Substitutions in an antibody Fv designed against an archaeal MarR-type protein

The target was the HTH marR-type domain-containing protein from a Thermoprotei archaeon, possibly a single domain of it.

Target sequence: MCLEDEEFMVLYAIFKTPSISVNQLYRRLRGRISKVKMIEVLKKLTEAGLVKRVRDPRHKQRIMLFLKDDVQRLARSIVEKTRETAKNSIVERADSLLRKYLIVASKISDPIVRDFLKRLVLAEIAEFLNTNNGLR

Starting antibody Fv: VH: QVQLVQSGAEVKKPGESLKISCKGSGYTSEYELTGWVRQKPGKGLEWVGIILPTLGAARYSPSFQGLVTFSADKSSSTAYLQWSSLQASDTAIYYCARYSAATKKVLEEVWGQGTTVTVSS VL: QSVLTQPPSASGTPGQRVTISCSGGSSNIGGGSVNWYQQLPATAPKLLIYNDNKRPSGVSDRFSGSKSGTSASLAISGLQSVDEADYFCAADDDPNDPTLFGGGTKLTVL

Co-folded model of the target and the binder:
Amino acid sequence: MCLEDEEFMVLYAIFKTPSISVNQLYRRLRGRISKVKMIEVLKKLTEAGLVKRVRDPRHKQRIMLFLKDDVQRLARSIVEKTRETAKNSIVERADSLLRKYLIVASKISDPIVRDFLKRLVLAEIAEFLNTNNGLR
Amino acid sequence: QVQLVQSGAEVKKPGESLKISCKGSGYTSEYELTGWVRQKPGKGLEWVGIILPTLGAARYSPSFQGLVTFSADKSSSTAYLQWSSLQASDTAIYYCARYSAATKKVLEEVWGQGTTVTVSS
Amino acid sequence: QSVLTQPPSASGTPGQRVTISCSGGSSNIGGGSVNWYQQLPATAPKLLIYNDNKRPSGVSDRFSGSKSGTSASLAISGLQSVDEADYFCAADDDPNDPTLFGGGTKLTVL
Repeated sequence: MCLEDEEFMVLYAIFKTPSISVNQLYRRLRGRISKVKMIEVLKKLTEAGLVKRVRDPRHKQRIMLFLKDDVQRLARSIVEKTRETAKNSIVERADSLLRKYLIVASKISDPIVRDFLKRLVLAEIAEFLNTNNGLR
Repeated sequence: QVQLVQSGAEVKKPGESLKISCKGSGYTSEYELTGWVRQKPGKGLEWVGIILPTLGAARYSPSFQGLVTFSADKSSSTAYLQWSSLQASDTAIYYCARYSAATKKVLEEVWGQGTTVTVSS
Repeated sequence: QSVLTQPPSASGTPGQRVTISCSGGSSNIGGGSVNWYQQLPATAPKLLIYNDNKRPSGVSDRFSGSKSGTSASLAISGLQSVDEADYFCAADDDPNDPTLFGGGTKLTVL
């Protein structure tokens, strides 16, 4: 009923960078996932309809990756910063993400999409804890 | 009825290592954040940093970066604060605090009772 | 180097209204939210006010907070002997920066 870690990593990377190529995705995830496993996961997620593959019109040998449109929109609605949240403390930002997730998740029946959105919130909290401690 | 229980007082010598704990009960969430605050004898409060126990992601106050390490045990709802080499200047009370507001209209912040750490030769 | 400045002490008599000030700058109070904490003798701090002027559940409406520019204020009306404690303001220093605490104000109830 839930995503494997590698499945989540692939979905999250595509969410963060819509249109990412397969080669760019591997470069981003190498060290955490093997290329063989990444290709296997991509095939599985594509067959499940969660990932779309689109040929690059400018470079026909390049395949661009996107999440299913409604999943991308739902994920963005949870994590998108507003003017009001930009000034919030770490704790208030985490609370805002979680409140948005709970509202969205109450409307989602697909358990895989719910699990992705749940783990998305955790990953976003971890990201802003780890980035820019004022010491780039 | 969230409660935070911290480990007991410690008396140490400079150079020794130490790990103190903060165990929660009641409301438990994968999104719960745990903060650490220091209060030296007769002084005010100083923010040490914050950890997301579920993923181990942490952010340290610049004054404490490299001096302490946060960790957590997800299965026991316990967060840890740890020194590899204590100094006399680390003598203080250390508080943990937890933030869990997702199910309530208002923010909820709960503090542990504090762990007194005394470092002297 | 940023500092939140509070008077080191304040006093009042039962029934009076007392205010405690907290001065900061544009990178902390001016740009973000202010919290207030009460620390009774020999106890852990307790959140009194968050997000400038909001009270958590269980905090008396005798406590109120306000913010103007780069300064914040805690007001305690109907002063009681049990209000004798240390009071700290707190604010983040820029988005994603660490939390700053004021130096604390010791409130004495005469």

All structures and outcomes described here were computed, and none rests on a binding measurement.

The first variant was heavy-chain L55F, with residues numbered sequentially along each chain. Leu55, in CDR-H2, lay against target Leu122. The substitution was predicted to lower affinity relative to the starting design, which remained the reference, the best design so far. The variant could not be placed on the target with confidence, so its contacts could not be read. One possibility is that a rigid aromatic ring fitted poorly against this helix.

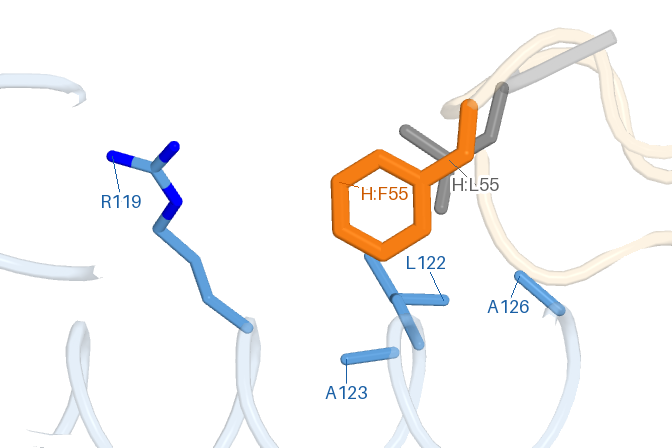
Heavy-chain L55F near target Arg119, Leu122, Ala123 and Ala126, with the old side chain in gray, the new one in orange and target residues in blue. Each close-up shows one of several predicted models, with close polar atoms joined by dashes; a bond that most other predictions lack is treated as absent in the text.

Heavy-chain V106L lengthened a CDR-H3 residue that had no consistent contact with the target. Bearing this substitution, the binder was predicted to bind more strongly, and it became the reference. Leu106 just reached target Asp95 and Arg99, while heavy-chain Ile50 lost its contact with target Ile90. The extra carbon may have helped cover the edge of the interface, but such light contacts explain the gain only in part.

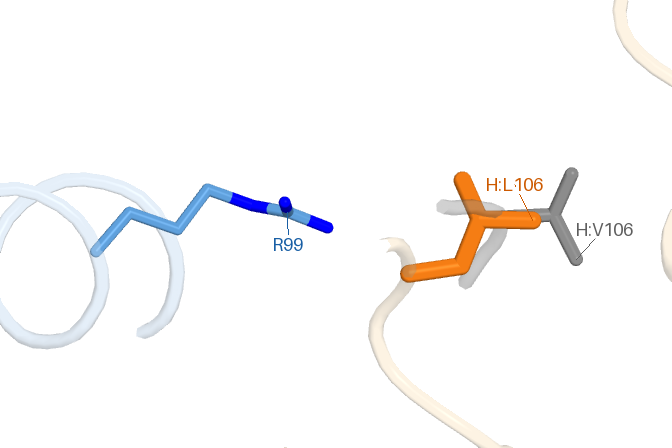
Heavy-chain V106L beside target Arg99.

Heavy-chain Y99I replaced a CDR-H3 tyrosine that rested on target Val91. The modelled outcome was a destabilized complex, and Tyr99 was kept. Isoleucine still met Val91, so the contacts did not reveal why the variant fared worse on this background.

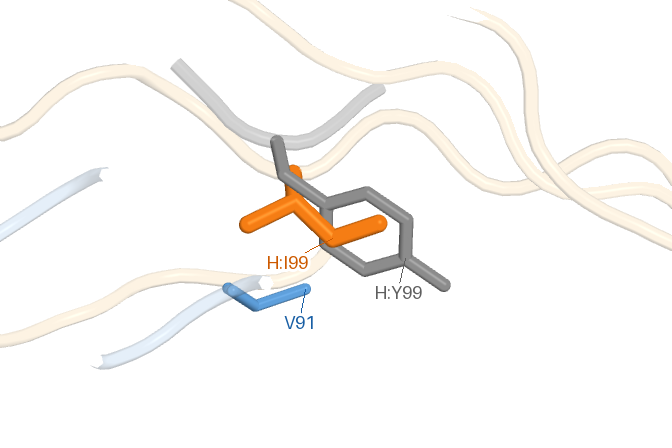
Heavy-chain Y99I beside target Val91.

Heavy-chain Y31F removed a hydroxyl group from CDR-H1. Tyr31 sat among target Leu98, Val121, Leu122 and Ile125 and formed a hydrogen bond to the backbone of target Lys118. Predicted binding went sharply up, and this variant became the reference. Phe31 gave up the hydrogen bond and the Ile125 contact, kept the other hydrophobic partners, and now also pressed against target Tyr101 and Lys118. A hydroxyl must shed its water to enter a nonpolar pocket, and a hydrogen bond does not always repay that cost. The plain ring probably avoided this penalty and settled more comfortably.

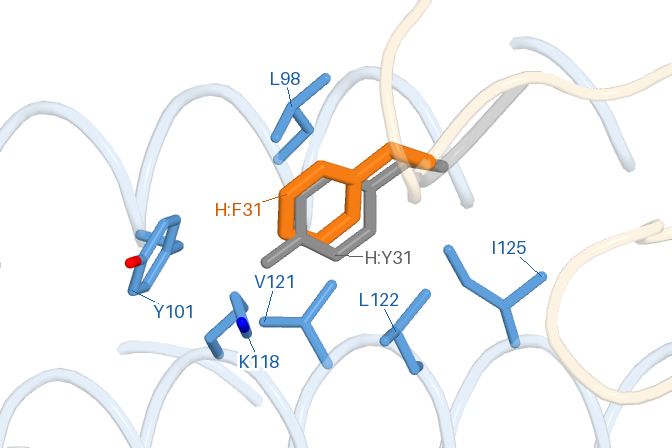
Heavy-chain Y31F among target Leu98, Tyr101, Lys118, Val121, Leu122 and Ile125.

Light-chain D97Q took a negative charge out of CDR-L3, where Asp97 had no regular partner on the target. The prediction was essentially no change in binding, and the reference stood. Gln97 found no lasting partner either, which probably explains why the charge mattered so little. Elsewhere, heavy-chain Leu52 lost touch with target Ala126 and heavy-chain Leu106 with target Arg99, at no evident cost.

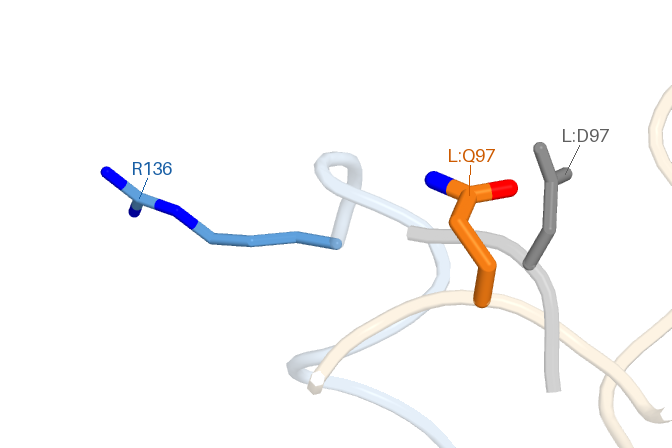
Light-chain D97Q with target Arg136.

The next variant combined heavy-chain L55W with light-chain P95L/P98A. Leu55 contacted target Leu122. Of the CDR-L3 prolines, Pro95 grazed target Asn132 and Pro98 stayed clear of the target. The modelled interface was plausibly less stable, and none of these substitutions was kept. Trp55 lay on target Leu122 and Ala123, but heavy-chain Thr54 lost Leu122 and heavy-chain Leu106 lost target Arg99. Neither new light-chain residue engaged the target. A bulky ring displacing its neighbor would agree with the L55F result, although removing the prolines could also have loosened CDR-L3, and the effects could not be separated.

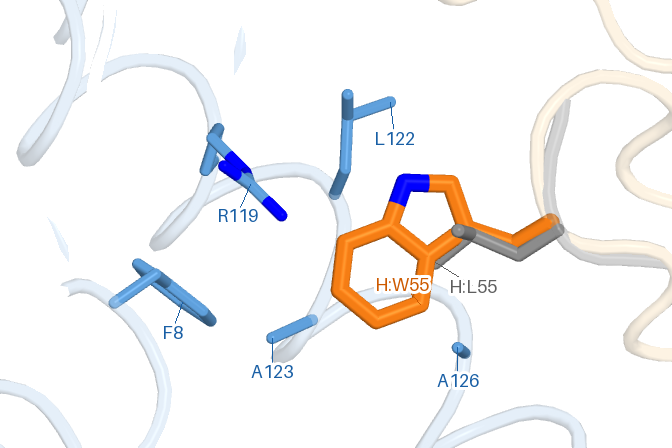
Heavy-chain L55W near target Phe8, Arg119, Leu122, Ala123 and Ala126.

Heavy-chain L55M/A101L was then tried together with light-chain D97Q. Leu55 rested on target Leu122, whereas Ala101 in CDR-H3 and Asp97 made no sustained contact. This combination was predicted to raise affinity, and all three substitutions passed into the new reference. Met55 spanned target Leu122 and Ala126, Leu101 reached target Asp95 and Leu98, and Gln97 brushed target Ile90 and Arg93. Flexible, unbranched methionine may follow the helix surface well, and leucine could fill space that alanine left empty. Because D97Q alone had been neutral, the heavy-chain pair was the likelier source of the gain, though neither member could be credited separately.

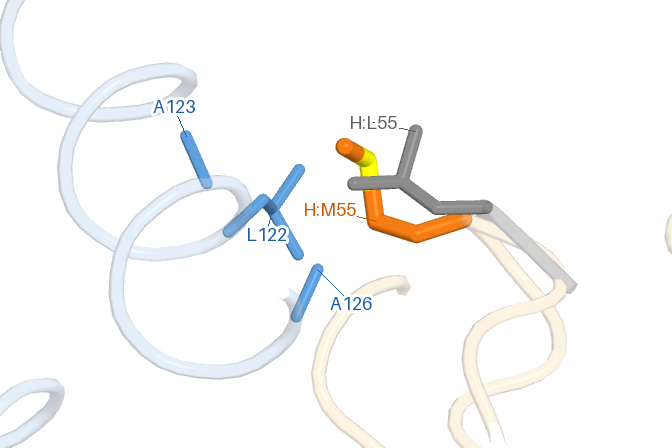
Heavy-chain L55M near target Leu122, Ala123 and Ala126.

Light-chain D92T altered a CDR-L3 aspartate that lay against target Ser89 and hydrogen-bonded to the backbone of target Ile90. With this substitution, the binder was expected to bind with about the same strength, so Asp92 stayed. Thr92 kept the Ser89 contact without the hydrogen bond. The bond may have been worth little more than the cost of stripping water from a charged group.

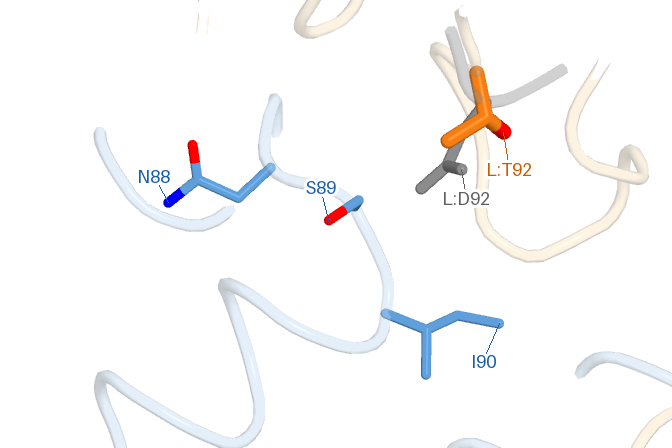
Light-chain D92T near target Asn88, Ser89 and Ile90.

Heavy-chain Y99I was tried again on the current reference, where Tyr99 still touched target Val91. The computed stability of the complex was about unchanged, and the reference was retained. Ile99 again preserved the Val91 contact. The same substitution had been unfavorable earlier, so its effect may depend on the surrounding residues, perhaps including the nearby Leu101 of the heavy chain. The contacts themselves did not account for the difference.

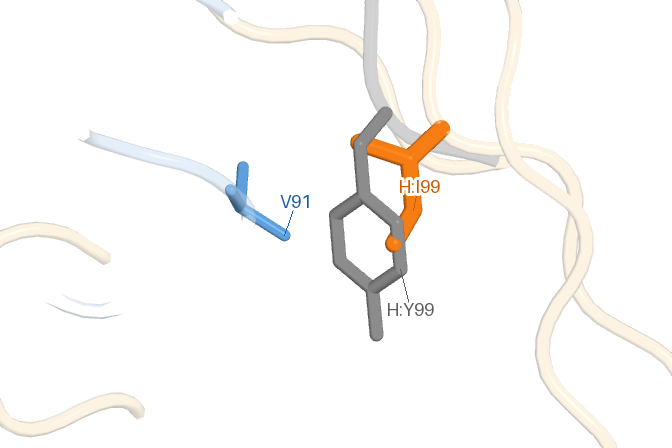
Heavy-chain Y99I and target Val91.

Heavy-chain R59F put an aromatic ring in place of a CDR-H2 arginine. Arg59 hydrogen-bonded to the backbone of target Phe128 and Leu129 and also leaned on Leu129. Predicted binding went far down, and the variant was dropped. Phe59 touched target Ile90, Asn132 and Asn133 instead, with none of the former hydrogen bonds. Backbone carbonyls at the end of a helix lack their usual partners within it, and arginine is well suited to cap them. Phenylalanine cannot do this, and its new contacts apparently did not compensate.

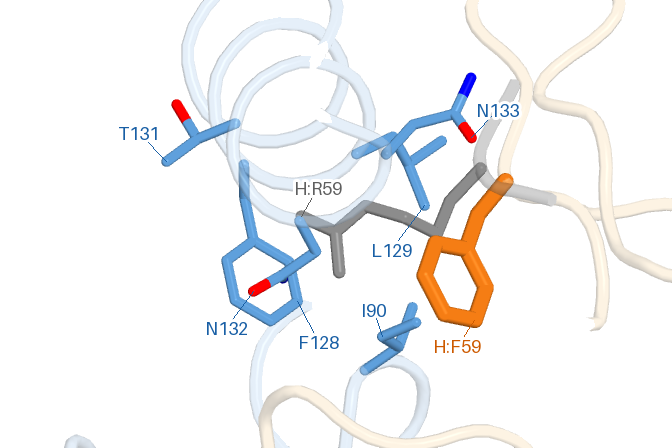
Heavy-chain R59F near target Ile90, Phe128, Leu129, Thr131, Asn132 and Asn133.

Heavy-chain R59S replaced the same arginine, with its bonds to the target Phe128 and Leu129 backbone, by a small polar residue. The result was a worse binder by prediction, and Arg59 stayed. Ser59 still touched Leu129 but made neither hydrogen bond, probably because it was too short. Both replacements thus pointed to a need for a long hydrogen-bond donor. Serine may have cost less than phenylalanine because it added no bulk to accommodate.

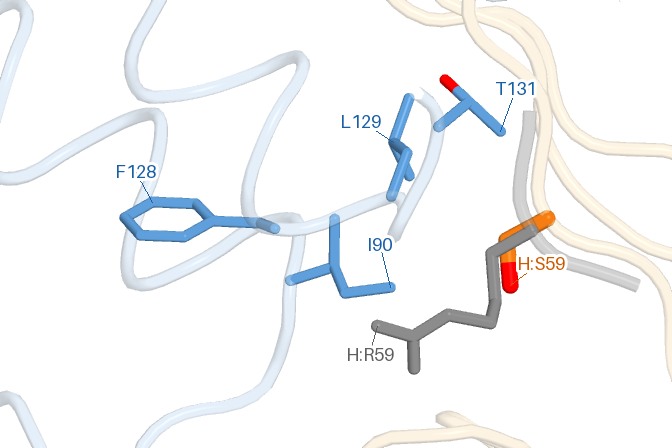
Heavy-chain R59S near target Ile90, Phe128, Leu129 and Thr131.

Heavy-chain M55V shortened the side chain that lay across target Leu122 and Ala126. In the model, the interface was plausibly less stable afterward, and Met55 was retained. Val55 only skimmed those residues. Valine is short and branches close to the backbone, so it probably could not bridge the gap. Together with the aromatic variants, this suggested that the position needed both reach and flexibility.

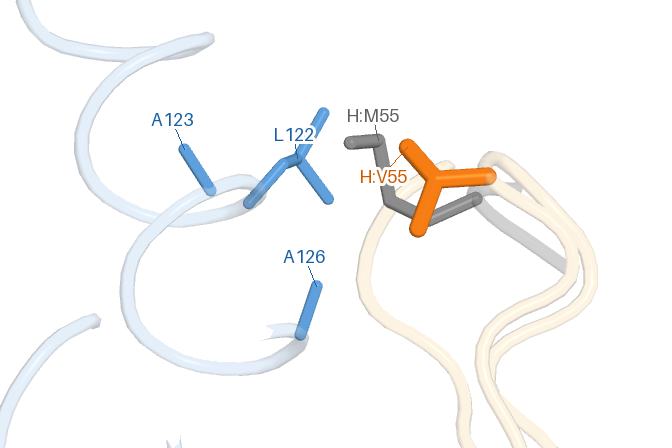
Heavy-chain M55V near target Leu122, Ala123 and Ala126.

Heavy-chain L101W enlarged the residue that contacted target Asp95 and Leu98. The substitution was predicted to keep affinity about where it was, and the reference did not change. Trp101 held both contacts, added target Ala94 and formed a hydrogen bond to Asp95. There was evidently room for the ring in the model, but the cost of fitting it or desolvating the aspartate may have offset the additions. More contacts did not in themselves make a better design.

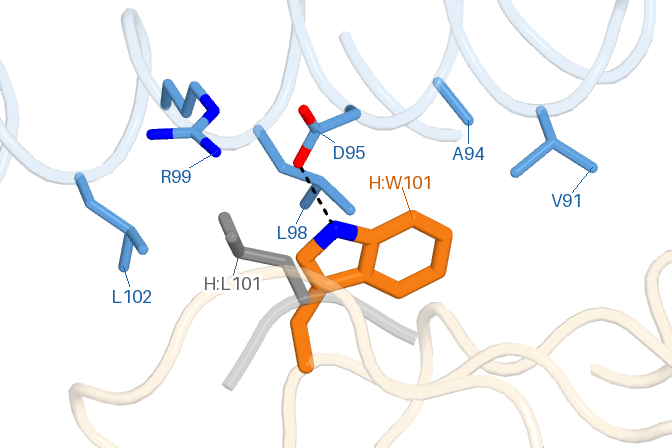
Heavy-chain L101W near target Val91, Ala94, Asp95, Leu98, Arg99 and Leu102.

Heavy-chain F31L was combined with light-chain N35A/P95I. Phe31 nestled among target Leu98, Lys118, Val121 and Leu122, while Asn35 in CDR-L1 lightly touched target Glu92 and Pro95 lightly touched target Asn133. Bearing these substitutions, the binder was predicted to bind much less strongly, and the variant was set aside. Leu31 contacted target Leu98, Tyr101 and Leu122 but no longer Lys118 or Val121, and both light-chain contacts disappeared. Heavy-chain Thr54 also lost target Leu122, while heavy-chain Met55 gained target Ala123. An underfilled pocket at position 31 is a reasonable explanation, given the earlier response to Y31F, but the light-chain substitutions may share the blame.

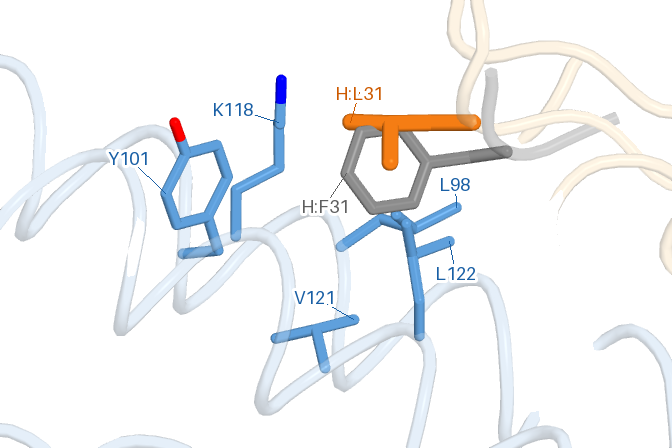
Heavy-chain F31L among target Leu98, Tyr101, Lys118, Val121 and Leu122.

Heavy-chain T103R introduced a positive charge at a CDR-H3 position with no persistent target contact. The modelled complex was left about as stable as before, and Thr103 remained. Residue 103 now took part in a backbone hydrogen bond with target Arg99. Any benefit may have been small at this peripheral site, or cancelled by bringing like charges close together.

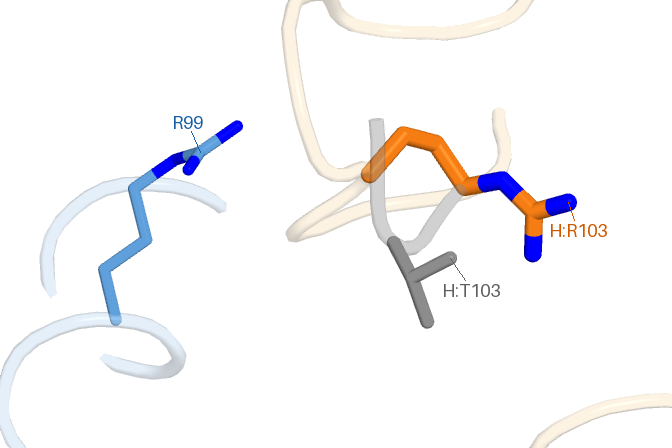
Heavy-chain T103R beside target Arg99, with the old binder laid onto the new pose.

Heavy-chain Y99I was next joined with light-chain G31S/S33G in CDR-L1. Tyr99 rested on target Val91, and Gly31 made a glancing contact with target Lys87. Ser33 had a backbone-to-backbone hydrogen bond with Lys87 and another hydrogen bond to target Glu92. Predicted binding was flat, so the reference was kept. Ile99 and Ser31 preserved the earlier contacts, but Gly33 disengaged from the target. Heavy-chain Leu101 also lost target Leu98, and heavy-chain Leu107 lost target Val91. The Ser33 bonds may have contributed little, as polar contacts competing with water often do, although compensation among the substitutions could not be excluded.

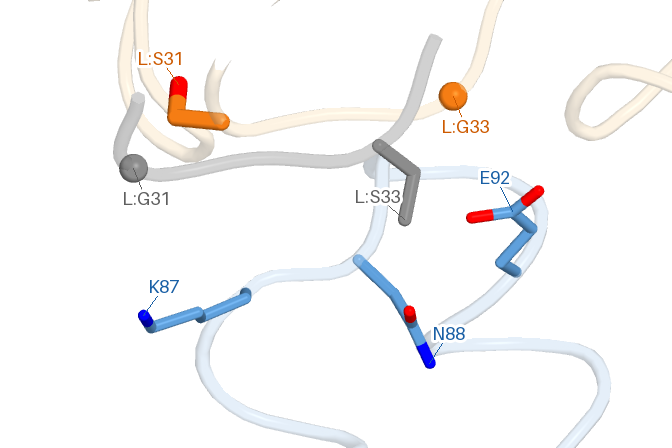
Light-chain G31S/S33G near target Lys87, Asn88 and Glu92.

Light-chain Q97D restored the original aspartate where Gln97 had brushed target Ile90 and Arg93. No real change in binding was predicted, and Gln97 remained in the reference. Asp97 lost those faint contacts. This exchange had now been neutral in both directions, which strengthened the inference that heavy-chain L55M/A101L supplied the gain when they were introduced with D97Q.

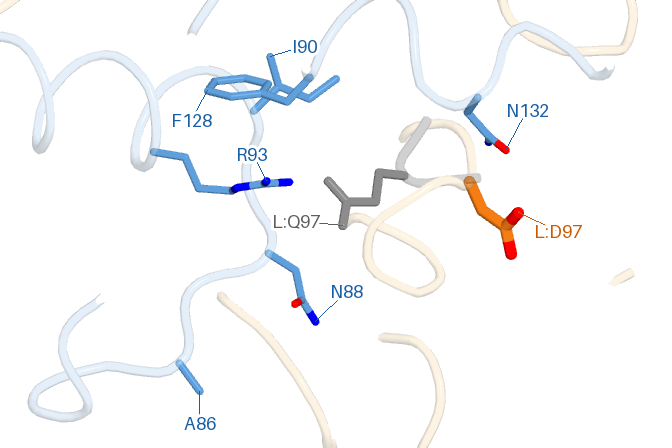
Light-chain Q97D near target Ala86, Asn88, Ile90, Arg93, Phe128 and Asn132.

The best design overall carried heavy-chain Y31F/L55M/A101L/V106L and light-chain D97Q. It was predicted to bind far better than the starting design, and its interface was modelled with confidence.

Final antibody Fv: VH: QVQLVQSGAEVKKPGESLKISCKGSGYTSEFELTGWVRQKPGKGLEWVGIILPTMGAARYSPSFQGLVTFSADKSSSTAYLQWSSLQASDTAIYYCARYSLATKKLLEEVWGQGTTVTVSS VL: QSVLTQPPSASGTPGQRVTISCSGGSSNIGGGSVNWYQQLPATAPKLLIYNDNKRPSGVSDRFSGSKSGTSASLAISGLQSVDEADYFCAADDDPNQPTLFGGGTKLTVL

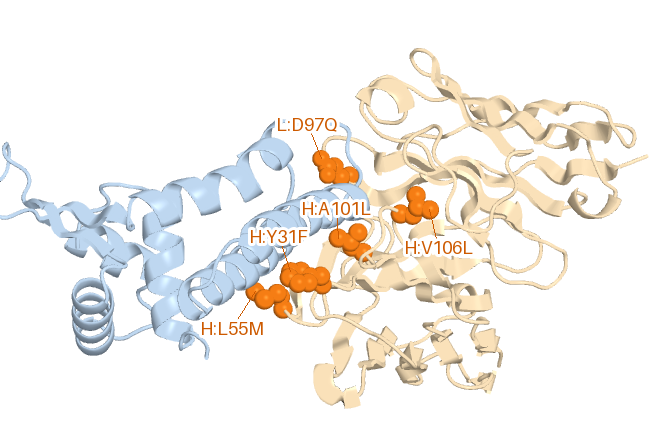
The whole final complex, with the target in pale blue, the binder in pale orange and side chains that differ from the start as orange spheres.

Taken together, the predictions favored close nonpolar coverage of the target helices bearing Leu98 and Leu122, supported by a well-placed polar cap. The clearest preferences were phenylalanine at heavy-chain 31, in the pocket of target Leu98, Lys118, Val121 and Leu122, and arginine at heavy-chain 59, reaching the backbone of target Phe128 and Leu129. Heavy-chain 55 did best with a long, flexible side chain such as methionine across target Leu122 and Ala126. Leucine or tryptophan served at heavy-chain 101 against target Asp95 and Leu98, and leucine was preferred to valine at heavy-chain 106. Tyrosine was the safer choice at heavy-chain 99, over target Val91.

Other contacts in the final model went untested. These included the salt bridge from heavy-chain Glu30 to target Lys118, heavy-chain Trp47 and Ile50 against target Ile90, and heavy-chain Leu52 and Ala57 along the helix from target Leu122 to Leu129. The light-chain substitutions that were tested alone, at 92 and 97, made little difference.

The predictions argued against a hydroxyl or, less certainly, a smaller side chain at heavy-chain 31, against aromatic rings or short valine at heavy-chain 55, and against giving up the long donor at heavy-chain 59. They gave little reward for extra hydrogen bonds from CDR-H3.